# Redesigning a minibinder for a Paramecium TruA-domain protein

The target is a Paramecium pseudouridine synthase I TruA alpha/beta domain-containing protein: MSRNYFKQKVLLTFGYNGANYHGLQIQKGVEFETVESKLFQALKDSNLIMEQNSNDLSKSGWSRGARTDKGVHALCNSIAVKLCINKEFFKDEIEQNEEENVSKLRDKSKVDYSKVLNVINSNLPNDIKVHSIKLVTQGFDVRKNARYRFYEYIAPVSIYSEKKGEEILEKVSNLVKKFVGTHNFHNYSRGMKYTDPQSMRYILSIQVELFKCQDREFFKFLIHGQSFIYHQIRKMMGIVIQIFQEELPDSFIDNTFFKNQLRIILAPAEGLFLNRISFEGYNTKFDIPQRLEIEEEDQIKIDQFRPTIVDFICEQEIKNQTFTNWLKILKEKNFNIEEEEENNNKAENDD

The starting minibinder is: MKFDFDDDGDETDRLLKELMEHVMEYYEKHGKVPDADDPEEYEKFLEEFKEKSEGEFFYDKNLLDFIKDLTPYLSEVFLEYLK

Predicted starting complex, target first:
């Protein structure tokens, strides 16, 4: 254990195209491909997980940032894990010339984390990439230390209106601004009640931009909040589409934050991705190994990965009409299909 | 506890739990929930929460604004629970 390696808790920041995965999180009792299963396997194949810990994520101190559903992507998700660093990851030429003492294996300044990163990535499929490795405290937990989450949603302008995006951009922007601040989001959840304290959430900002991909117009929403409940973002995106398609008043959003139950359509998961998680509270502490911020080198890798998500989302609509077909089905069901089909297990929330 | 908070939850979940507990403790001590229409009482309630939490949730203006908005709602929920 301590003779040939040391343990180092790290934060891995990683991106993935979620299209071929059944979400981030490993699912107990099923053999679905998940992003976590690929990432953990890559750590094992990189000799960063002890053999006795190879069957159990929790034995490596695994903590995850944001759960993403089947088909949801991430540009920068985060997990914390305890790596077993052996001498193959030390700066060999410096070690031989300057240090001949085995006790120096515990000198964390001698670890080549670029080499660690490269080995991990060499064992990952091309739809998952680790962008950075940061050192964290022993007690670090991603969920408990996360301060803010940034999500992006991409949708074709055509599912809102046949008008040009520039003609409706201001209305879309004004609609999403209604989510900003503290609200009761129980109508944006799967089964939460108005009186459930967990339904209260704080959104700091939502920005919307217009862009083109292959002659098609798309909106890009950047959503900044503390944390979000299950389905919240997709229902926030859904109600904006619903307002356009059902010609509802803008005040429909205002009415969702009160006691009455209202039906809100669930926008496609295929447009949603996690942009990043931030750790402002943790970063104010004095005794941390390093601040958890995206550095210029990391940003270059992130920017290189972004097209595998953004271009993919757009191309799926252009080629396979992902959003267009979703809307067509909703219109055929008079905008009721999403709750009924996603609730085939109508008693599933009774558990 | 009758309010099912997730102990393994994120910072928001922990804040909701601790603030609700503070509302409940305030009610036990004073026989009422904090009055959002009395600015002096309300600020005292918040200052006591800051002291109990050792400032954990008070390092960020957005968290402070959230706490101020939450307290009347949590008070309403607690009073409804007592019925």
């Amino acid at each position: 254990m301590s003779r040939n390696y040391f343990k180092q808790k790290v934060l891995l920041t990683f991106g993935y195209n979620g299209a071929n995965y059944h979400g981030l999180q490993i699912q107990k009792g099923v053999e679905f491909e998940t992003v976590e299963s690929k990432l953990f396997q890559a750590l094992k194949d990189s000799n960063l997980i002890m053999e006795q810990n190879s069957n159990d994520l929790s034995k490596s101190g695994w903590s995850r940032g944001a759960r993403t559903d089947k088909g949801v992507h991430a540009l920068c998700n985060s997990i914390a894990v305890k790596l077993c660093i052996n001498k193959e990851f030390f700066k060999d030429e410096i070690e031989q010339n300057e240090e001949e003492n085995v006790s120096k294996l515990r000198d964390k300044s001698k670890v080549d984390y670029s080499k660690v990163l490269n080995v991990i990535n060499s064992n990952l499929p091309n739809d998952i990439k680790v962008h950075s490795i940061k050192l964290v405290t022993q007690g670090f937990d991603v969920r408990k230390n996360a301060r803010y989450r940034f999500y992006e949603y991409i949708a074709p302008v055509s599912i809102y209106s046949e008008k040009k995006g520039e003609e409706i951009l201001e209305k879309v922007s004004n609609l999403v601004k209604k989510f900003v601040g503290t609200h009761n989001f129980h109508n944006y959840s799967r089964g939460m009640k108005y009186t459930d304290p967990q339904s209260m959430r704080y959104i700091l900002s939502i920005q919307v931009e217009l862009f083109k991909c292959q002659d098609r117009e798309f909106f890009k929403f950047l959503i900044h909040g503390q944390s979000f409940i299950y389905h919240q973002i997709r229902k926030m995106m859904g109600i904006v589409i619903q307002i356009f398609q059902e010609e509802l008043p803008d005040s429909f959003i205002d009415n969702t934050f009160f006691k009455n139950q209202l039906r809100i359509i669930l926008a496609p998961a295929e447009g949603l991705f996690l942009n990043r998680i931030s750790f402002e509270g943790y970063n104010t502490k004095f005794d941390i190994p390093q601040r958890l911020e995206i550095e210029e080198e990391d940003q270059i890798k992130i920017d290189q990965f972004r097209p595998t998500i953004v271009d993919f989302i757009c191309e799926q609509e252009i080629k396979n009409q992902t959003f267009t077909n979703w809307l067509k089905i909703l219109k055929e069901k008079n905008f009721n299909i999403e709750e009924e089909e996603e609730n085939n297990n109508k008693a599933e929330n009774d558990d | 506890m009758k309010f099912d908070f997730d102990d393994d939850g994120d910072e928001t979940d922990r804040l909701l739990k601790e603030l609700m507990e503070h509302v409940m403790e305030y009610y036990e001590k004073h026989g009422k929930v904090p009055d959002a229409d009395d600015p002096e009482e309300y600020e005292k309630f918040l200052e006591e929460f800051k002291e109990k939490s050792e400032g954990e949730f008070f390092y960020d203006k957005n968290l402070l604004d959230f706490i101020k908005d939450l307290t009347p709602y949590l008070s309403e929920v607690f009073l409804e629970y007592l019925k």

The site combines basic residues (Arg143, Arg147, Arg149, Arg201) with nonpolar surface at Pro197, Met200 and Tyr202. Here, residues numbered above 100 belong to the target and the rest to the binder. All structures and effects on binding are computed, not measured. Each candidate modifies the working design, the best so far.

## p.Asp13Phe and p.Asn62His

Asp13 forms salt bridges with Arg143 and Arg201, while Asn62 hydrogen-bonds to Tyr148 and Tyr202. What happens when both become rings?

Prediction: The modelled interface deteriorates. Phe13 still touches Gln198 but forms neither bridge, and His62 loses the Tyr148 bond. Removing an acid beside two arginines is a plausible cause.

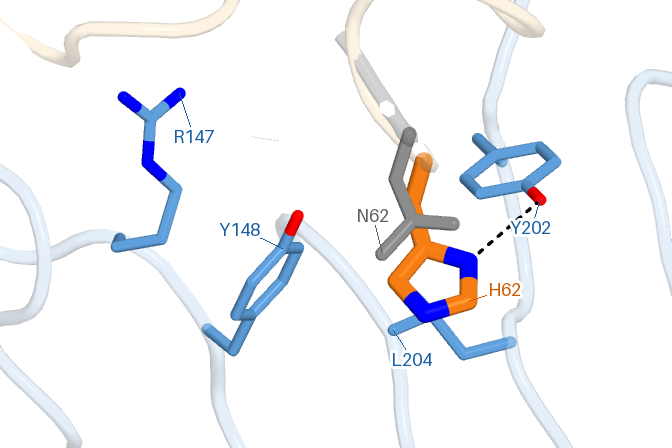
Replacement p.Asn62His near target Tyr148, Tyr202 and Leu204, with the old side chain gray, the new orange and target residues blue. Dashes in these pictures mark polar contacts in a single prediction; some don't hold up in repeat predictions, and the text doesn't count them.

## p.Phe66Met and p.Leu74Arg

In helix 3, Phe66 nestles among Thr182, Met200, Arg201, Tyr202 and Gln226, and Leu74 meets Pro197. How do methionine and arginine fare?

Prediction: They are strongly disfavored by the calculation. No reliable binding arrangement emerges, so the new contacts are unknown. Losing a broad ring or putting charge against proline could each be costly.

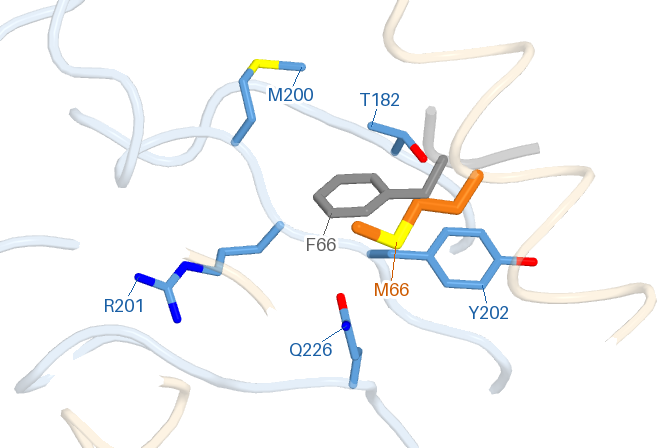
Replacement p.Phe66Met amid target Thr182, Met200 and Tyr202.

## p.Asn62His and p.Asp65Lys

Asn62 bonds to Tyr148 and Tyr202, whereas Asp65, a turn along helix 3, has no lasting partner. What do histidine and lysine bring?

Prediction: The pair is expected to help and enters the working design. His62 keeps only the Tyr202 bond, and Lys65 lies against that same ring. Lysine's long hydrocarbon stem may add useful packing, though neither replacement is tested alone.

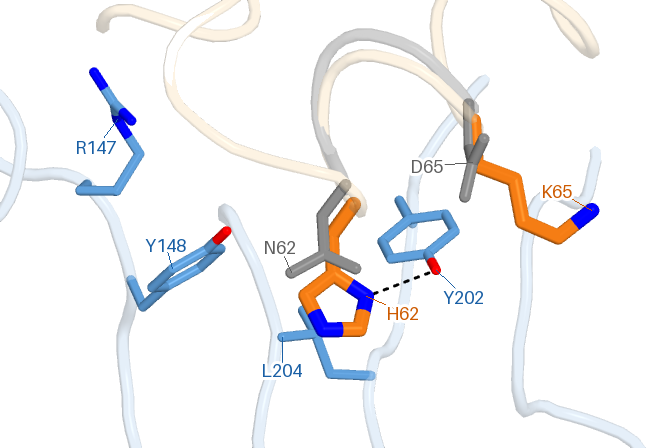
Replacements p.Asn62His and p.Asp65Lys near target Tyr148, Tyr202 and Leu204.

## p.Asp13His and p.Leu74Ile

Asp13, in helix 1, pairs with Arg143 and Arg201, and Leu74 touches Pro197. What follows from a polar ring and a leucine isomer?

Prediction: The modelled interface deteriorates sharply. Ile74 retains Pro197, while His13 exchanges both salt bridges for hydrogen bonds to Gln198. Those bonds probably cannot substitute for negative charge, although isoleucine may share the blame.

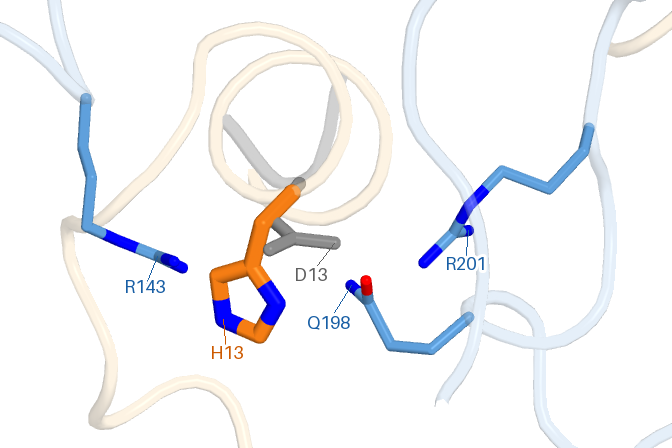
Replacement p.Asp13His beside target Arg143, Gln198 and Arg201.

## p.Phe66His and p.Tyr73Val

Phe66 sits against Met200 and its neighbors. Tyr73 covers Tyr194, Pro197 and Met200 and bonds to the backbone of Tyr194 and Asp196. How do smaller residues compare?

Prediction: They are expected to hurt considerably. His66 hydrogen-bonds to Thr182 and Gln226 but leaves Met200 and Arg201, and Val73 reaches only Met200. Lost aromatic packing and backbone bonds likely outweigh the gains.

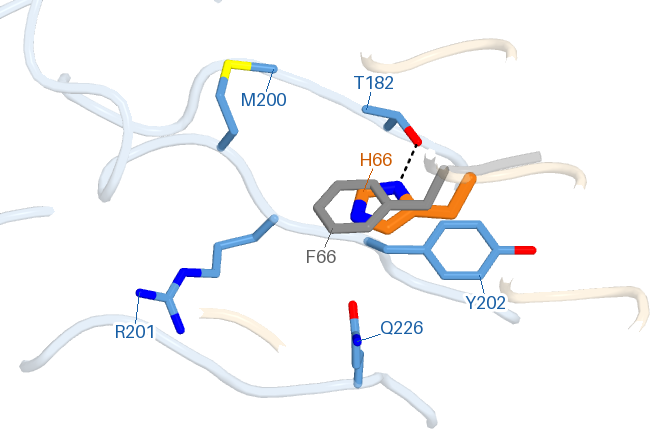
Replacement p.Phe66His among target Thr182, Met200 and Gln226.

## p.Leu16Ile and p.Ser75Asn

Leu16 in helix 1 rests on Pro197 and Gln198, while Ser75 in helix 3 lacks a consistent contact. Do two conservative replacements matter?

Prediction: They are predicted to stabilize the complex, and both are carried forward. Ile16 keeps the same partners and Asn75 gains none. Nearby, Phe5 and Asp13 add contacts with Gln198, while Asp8 loses its Arg143 bond. Subtle repacking is possible, but the contacts offer no clear explanation.

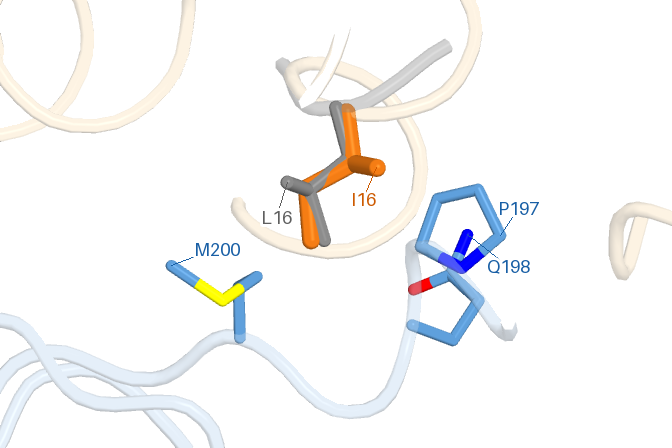
Replacement p.Leu16Ile beside target Pro197, Gln198 and Met200.

## p.His30Asn and p.Glu56Lys

Neither His30 in helix 1 nor the loop residue Glu56 steadily touches the target. What do an amide and a charge reversal do here?

Prediction: The calculation is essentially indifferent, and the working design stands. The new residues also lack partners, which probably explains why.

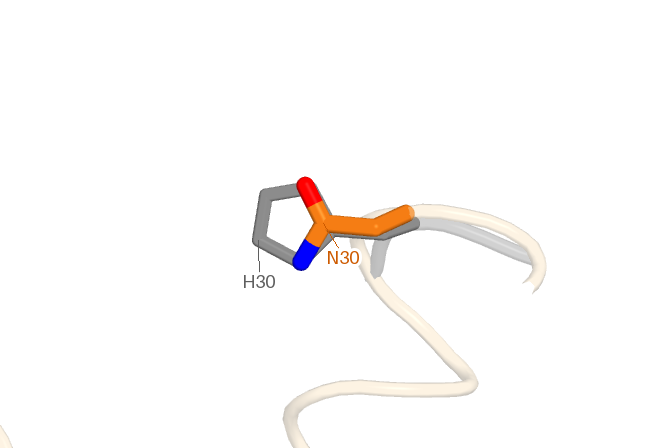
Replacement p.His30Asn, with no target residue near enough to draw.

## p.Thr12Asp and p.Lys65Tyr

Thr12 in helix 1 touches Ser227, and Lys65 leans on Tyr202. How are an added acid and ring received?

Prediction: The computed effect is roughly neutral, so neither is kept. Tyr65 retains Tyr202, and Asp12 gains a salt bridge to Arg201 and bonds to Gln226 and Ser227. However, Asp10 switches from Arg149 to Arg201, and Glu11 loses its Arg147 bridge, so gains and losses may cancel.

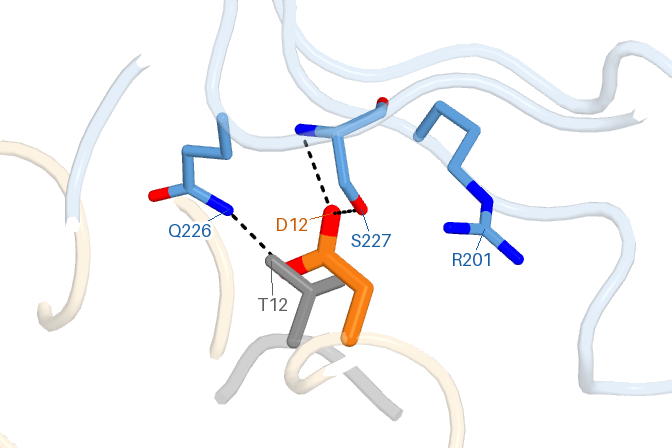
Replacement p.Thr12Asp near target Arg201, Gln226 and Ser227.

## p.Asp10Gln and p.Leu74Phe

The loop residue Asp10 pairs with Arg149 and hydrogen-bonds to Ser227, while Leu74 contacts Pro197. What if one turns neutral and the other aromatic?

Prediction: This candidate is predicted to destabilize the complex. The binder shifts, with Phe74 still on Pro197 and Gln10 merely grazing Arg143 and Lys144. The missing charge, the added bulk or both could be responsible.

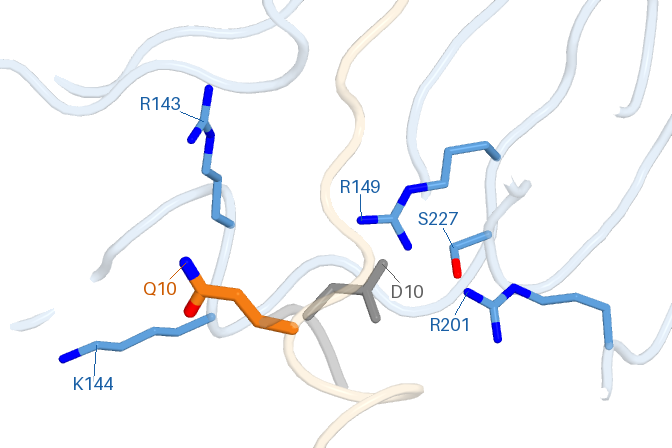
Replacement p.Asp10Gln near target Arg143, Arg149 and Ser227.

## p.Thr12His and p.His62Tyr

Thr12 meets Ser227, and His62 lies against Tyr202 and Leu204, hydrogen-bonding to the former. How do larger side chains fare?

Prediction: The computed effect is negative. His12 bonds to Arg201 and the Met200 backbone, but Tyr62 packs without the Tyr202 bond. Asp10 and Asp13 also lose hydrogen bonds, suggesting that extra bulk disturbs the polar network.

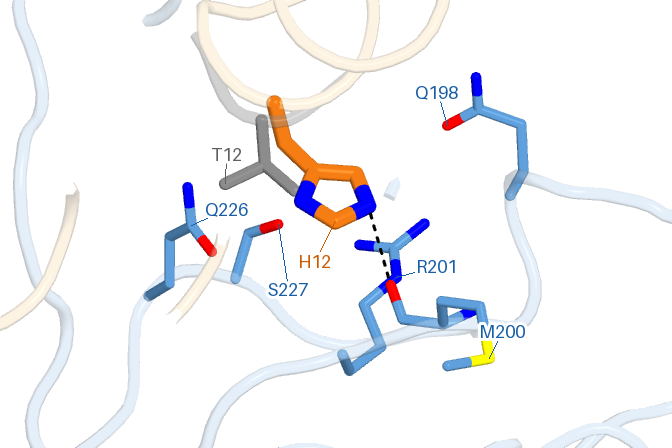
Replacement p.Thr12His near target Met200, Arg201 and Ser227.

## p.Asp10Tyr and p.Lys65Pro

Asp10 engages Arg149 and Ser227, and Lys65 flanks Tyr202. What comes of tyrosine in the loop and proline in the helix?

Prediction: The calculation disfavors them. Tyr10 settles against Arg143 and Lys144 with no salt bridge, and Pro65 scarcely reaches Thr182 or Tyr202. Charge loss may again matter, and proline, lacking a backbone NH, may strain helix 3.

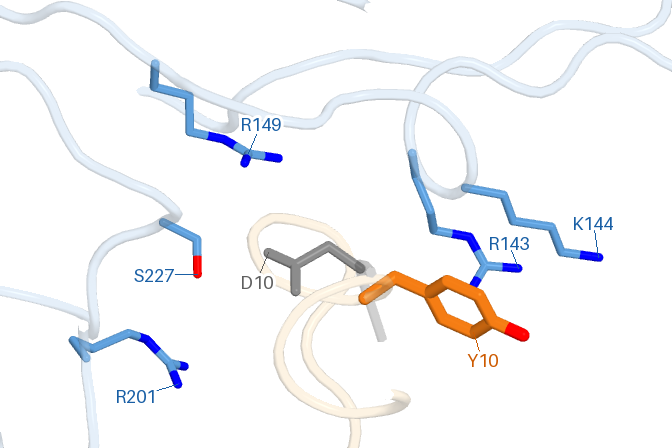
Replacement p.Asp10Tyr near target Arg143, Lys144 and Arg149.

## p.Asp8Asn and p.Lys65Tyr

Asp8, in a loop, only brushes Arg143, while Lys65 contacts Tyr202. What happens with asparagine and tyrosine?

Prediction: The modelled interface is about as good as before, and neither replacement is adopted. Asn8 skims Arg143 and Lys144, and Tyr65 preserves the Tyr202 contact. This peripheral acid appears dispensable, and position 65 seems to need packing more than charge.

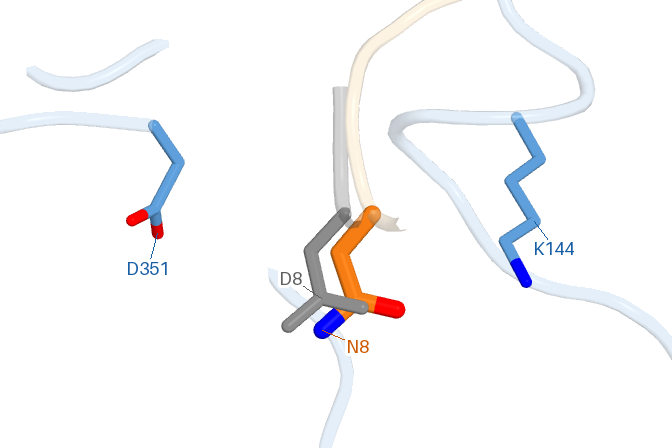
Replacement p.Asp8Asn with target Lys144 and Asp351.

## p.Lys65Arg and p.Leu70Lys

Along helix 3, Lys65 rests on Tyr202 and Leu70 on Met200. How do arginine and lysine suit these spots?

Prediction: They are expected to destabilize the complex greatly. Arg65 hardly meets Tyr202. Lys70 touches Met200 and bonds to the backbone of Pro197 and Met200, but Phe66 loses its Met200 contact. Burying charge in this nonpolar patch is a likely cost.

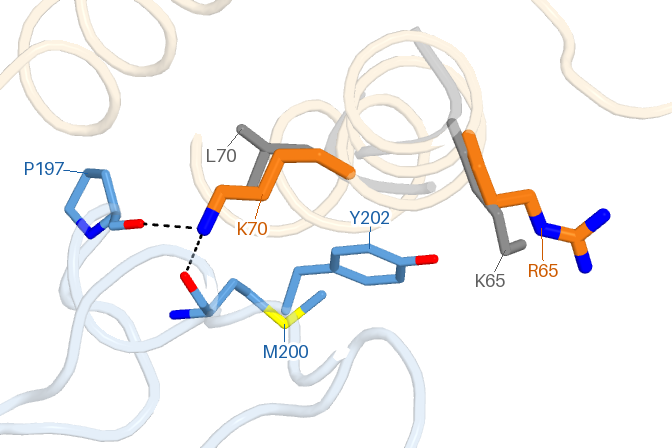
Replacements p.Leu70Lys and p.Lys65Arg near target Pro197, Met200 and Tyr202.

## p.Ser53Val and p.Leu63Val

Ser53 in helix 2 has no regular target partner, and Leu63 in helix 3 abuts Arg147. What does valine do at both?

Prediction: Little changes in the calculation, and the working design stays. Val53 gains no partner and Val63 still reaches Arg147, so a shorter nonpolar side chain apparently suffices.

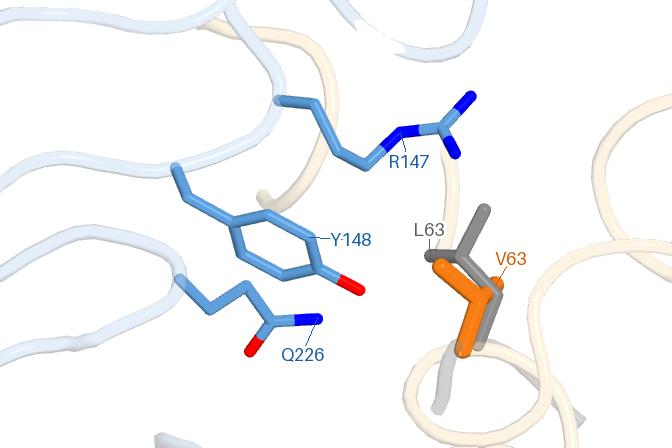
Replacement p.Leu63Val near target Arg147, Tyr148 and Gln226.

## The resulting design

The best design carries p.Leu16Ile, p.Asn62His, p.Asp65Lys and p.Ser75Asn, and its modelled interface improves greatly on the start: MKFDFDDDGDETDRLIKELMEHVMEYYEKHGKVPDADDPEEYEKFLEEFKEKSEGEFFYDKHLLKFIKDLTPYLNEVFLEYLK

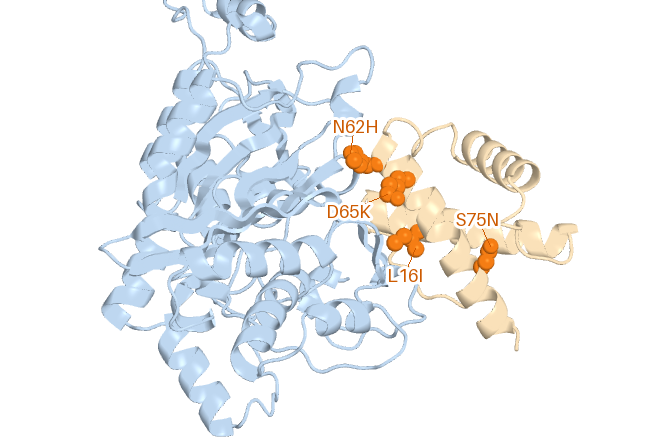
The final complex, with the target pale blue, the binder pale orange and replaced side chains as orange spheres.

## What the predictions favor

Facing the target's arginines, the predictions favor acids: Asp10 for Arg149, Glu11 for Arg147 and Asp13 for Arg201. Every candidate that removes Asp10 or Asp13 is disfavored, though always alongside a second replacement. Glu11, like the contacting acids Asp60, Asp69 and Glu76, is never varied.

Around Pro197 and Met200, they favor aromatic Phe66 and Tyr73, supported by aliphatic Ile16, Leu70 and Leu74. At Tyr202, they favor a hydrogen-bonding residue at binder position 62 and a packing side chain, lysine or tyrosine, at 65.

The calculations argue against positive charge at positions 70 and 74, shrinking the two aromatics, and proline within helix 3. New hydrogen bonds are not predicted to repay the loss of established salt bridges or nonpolar packing.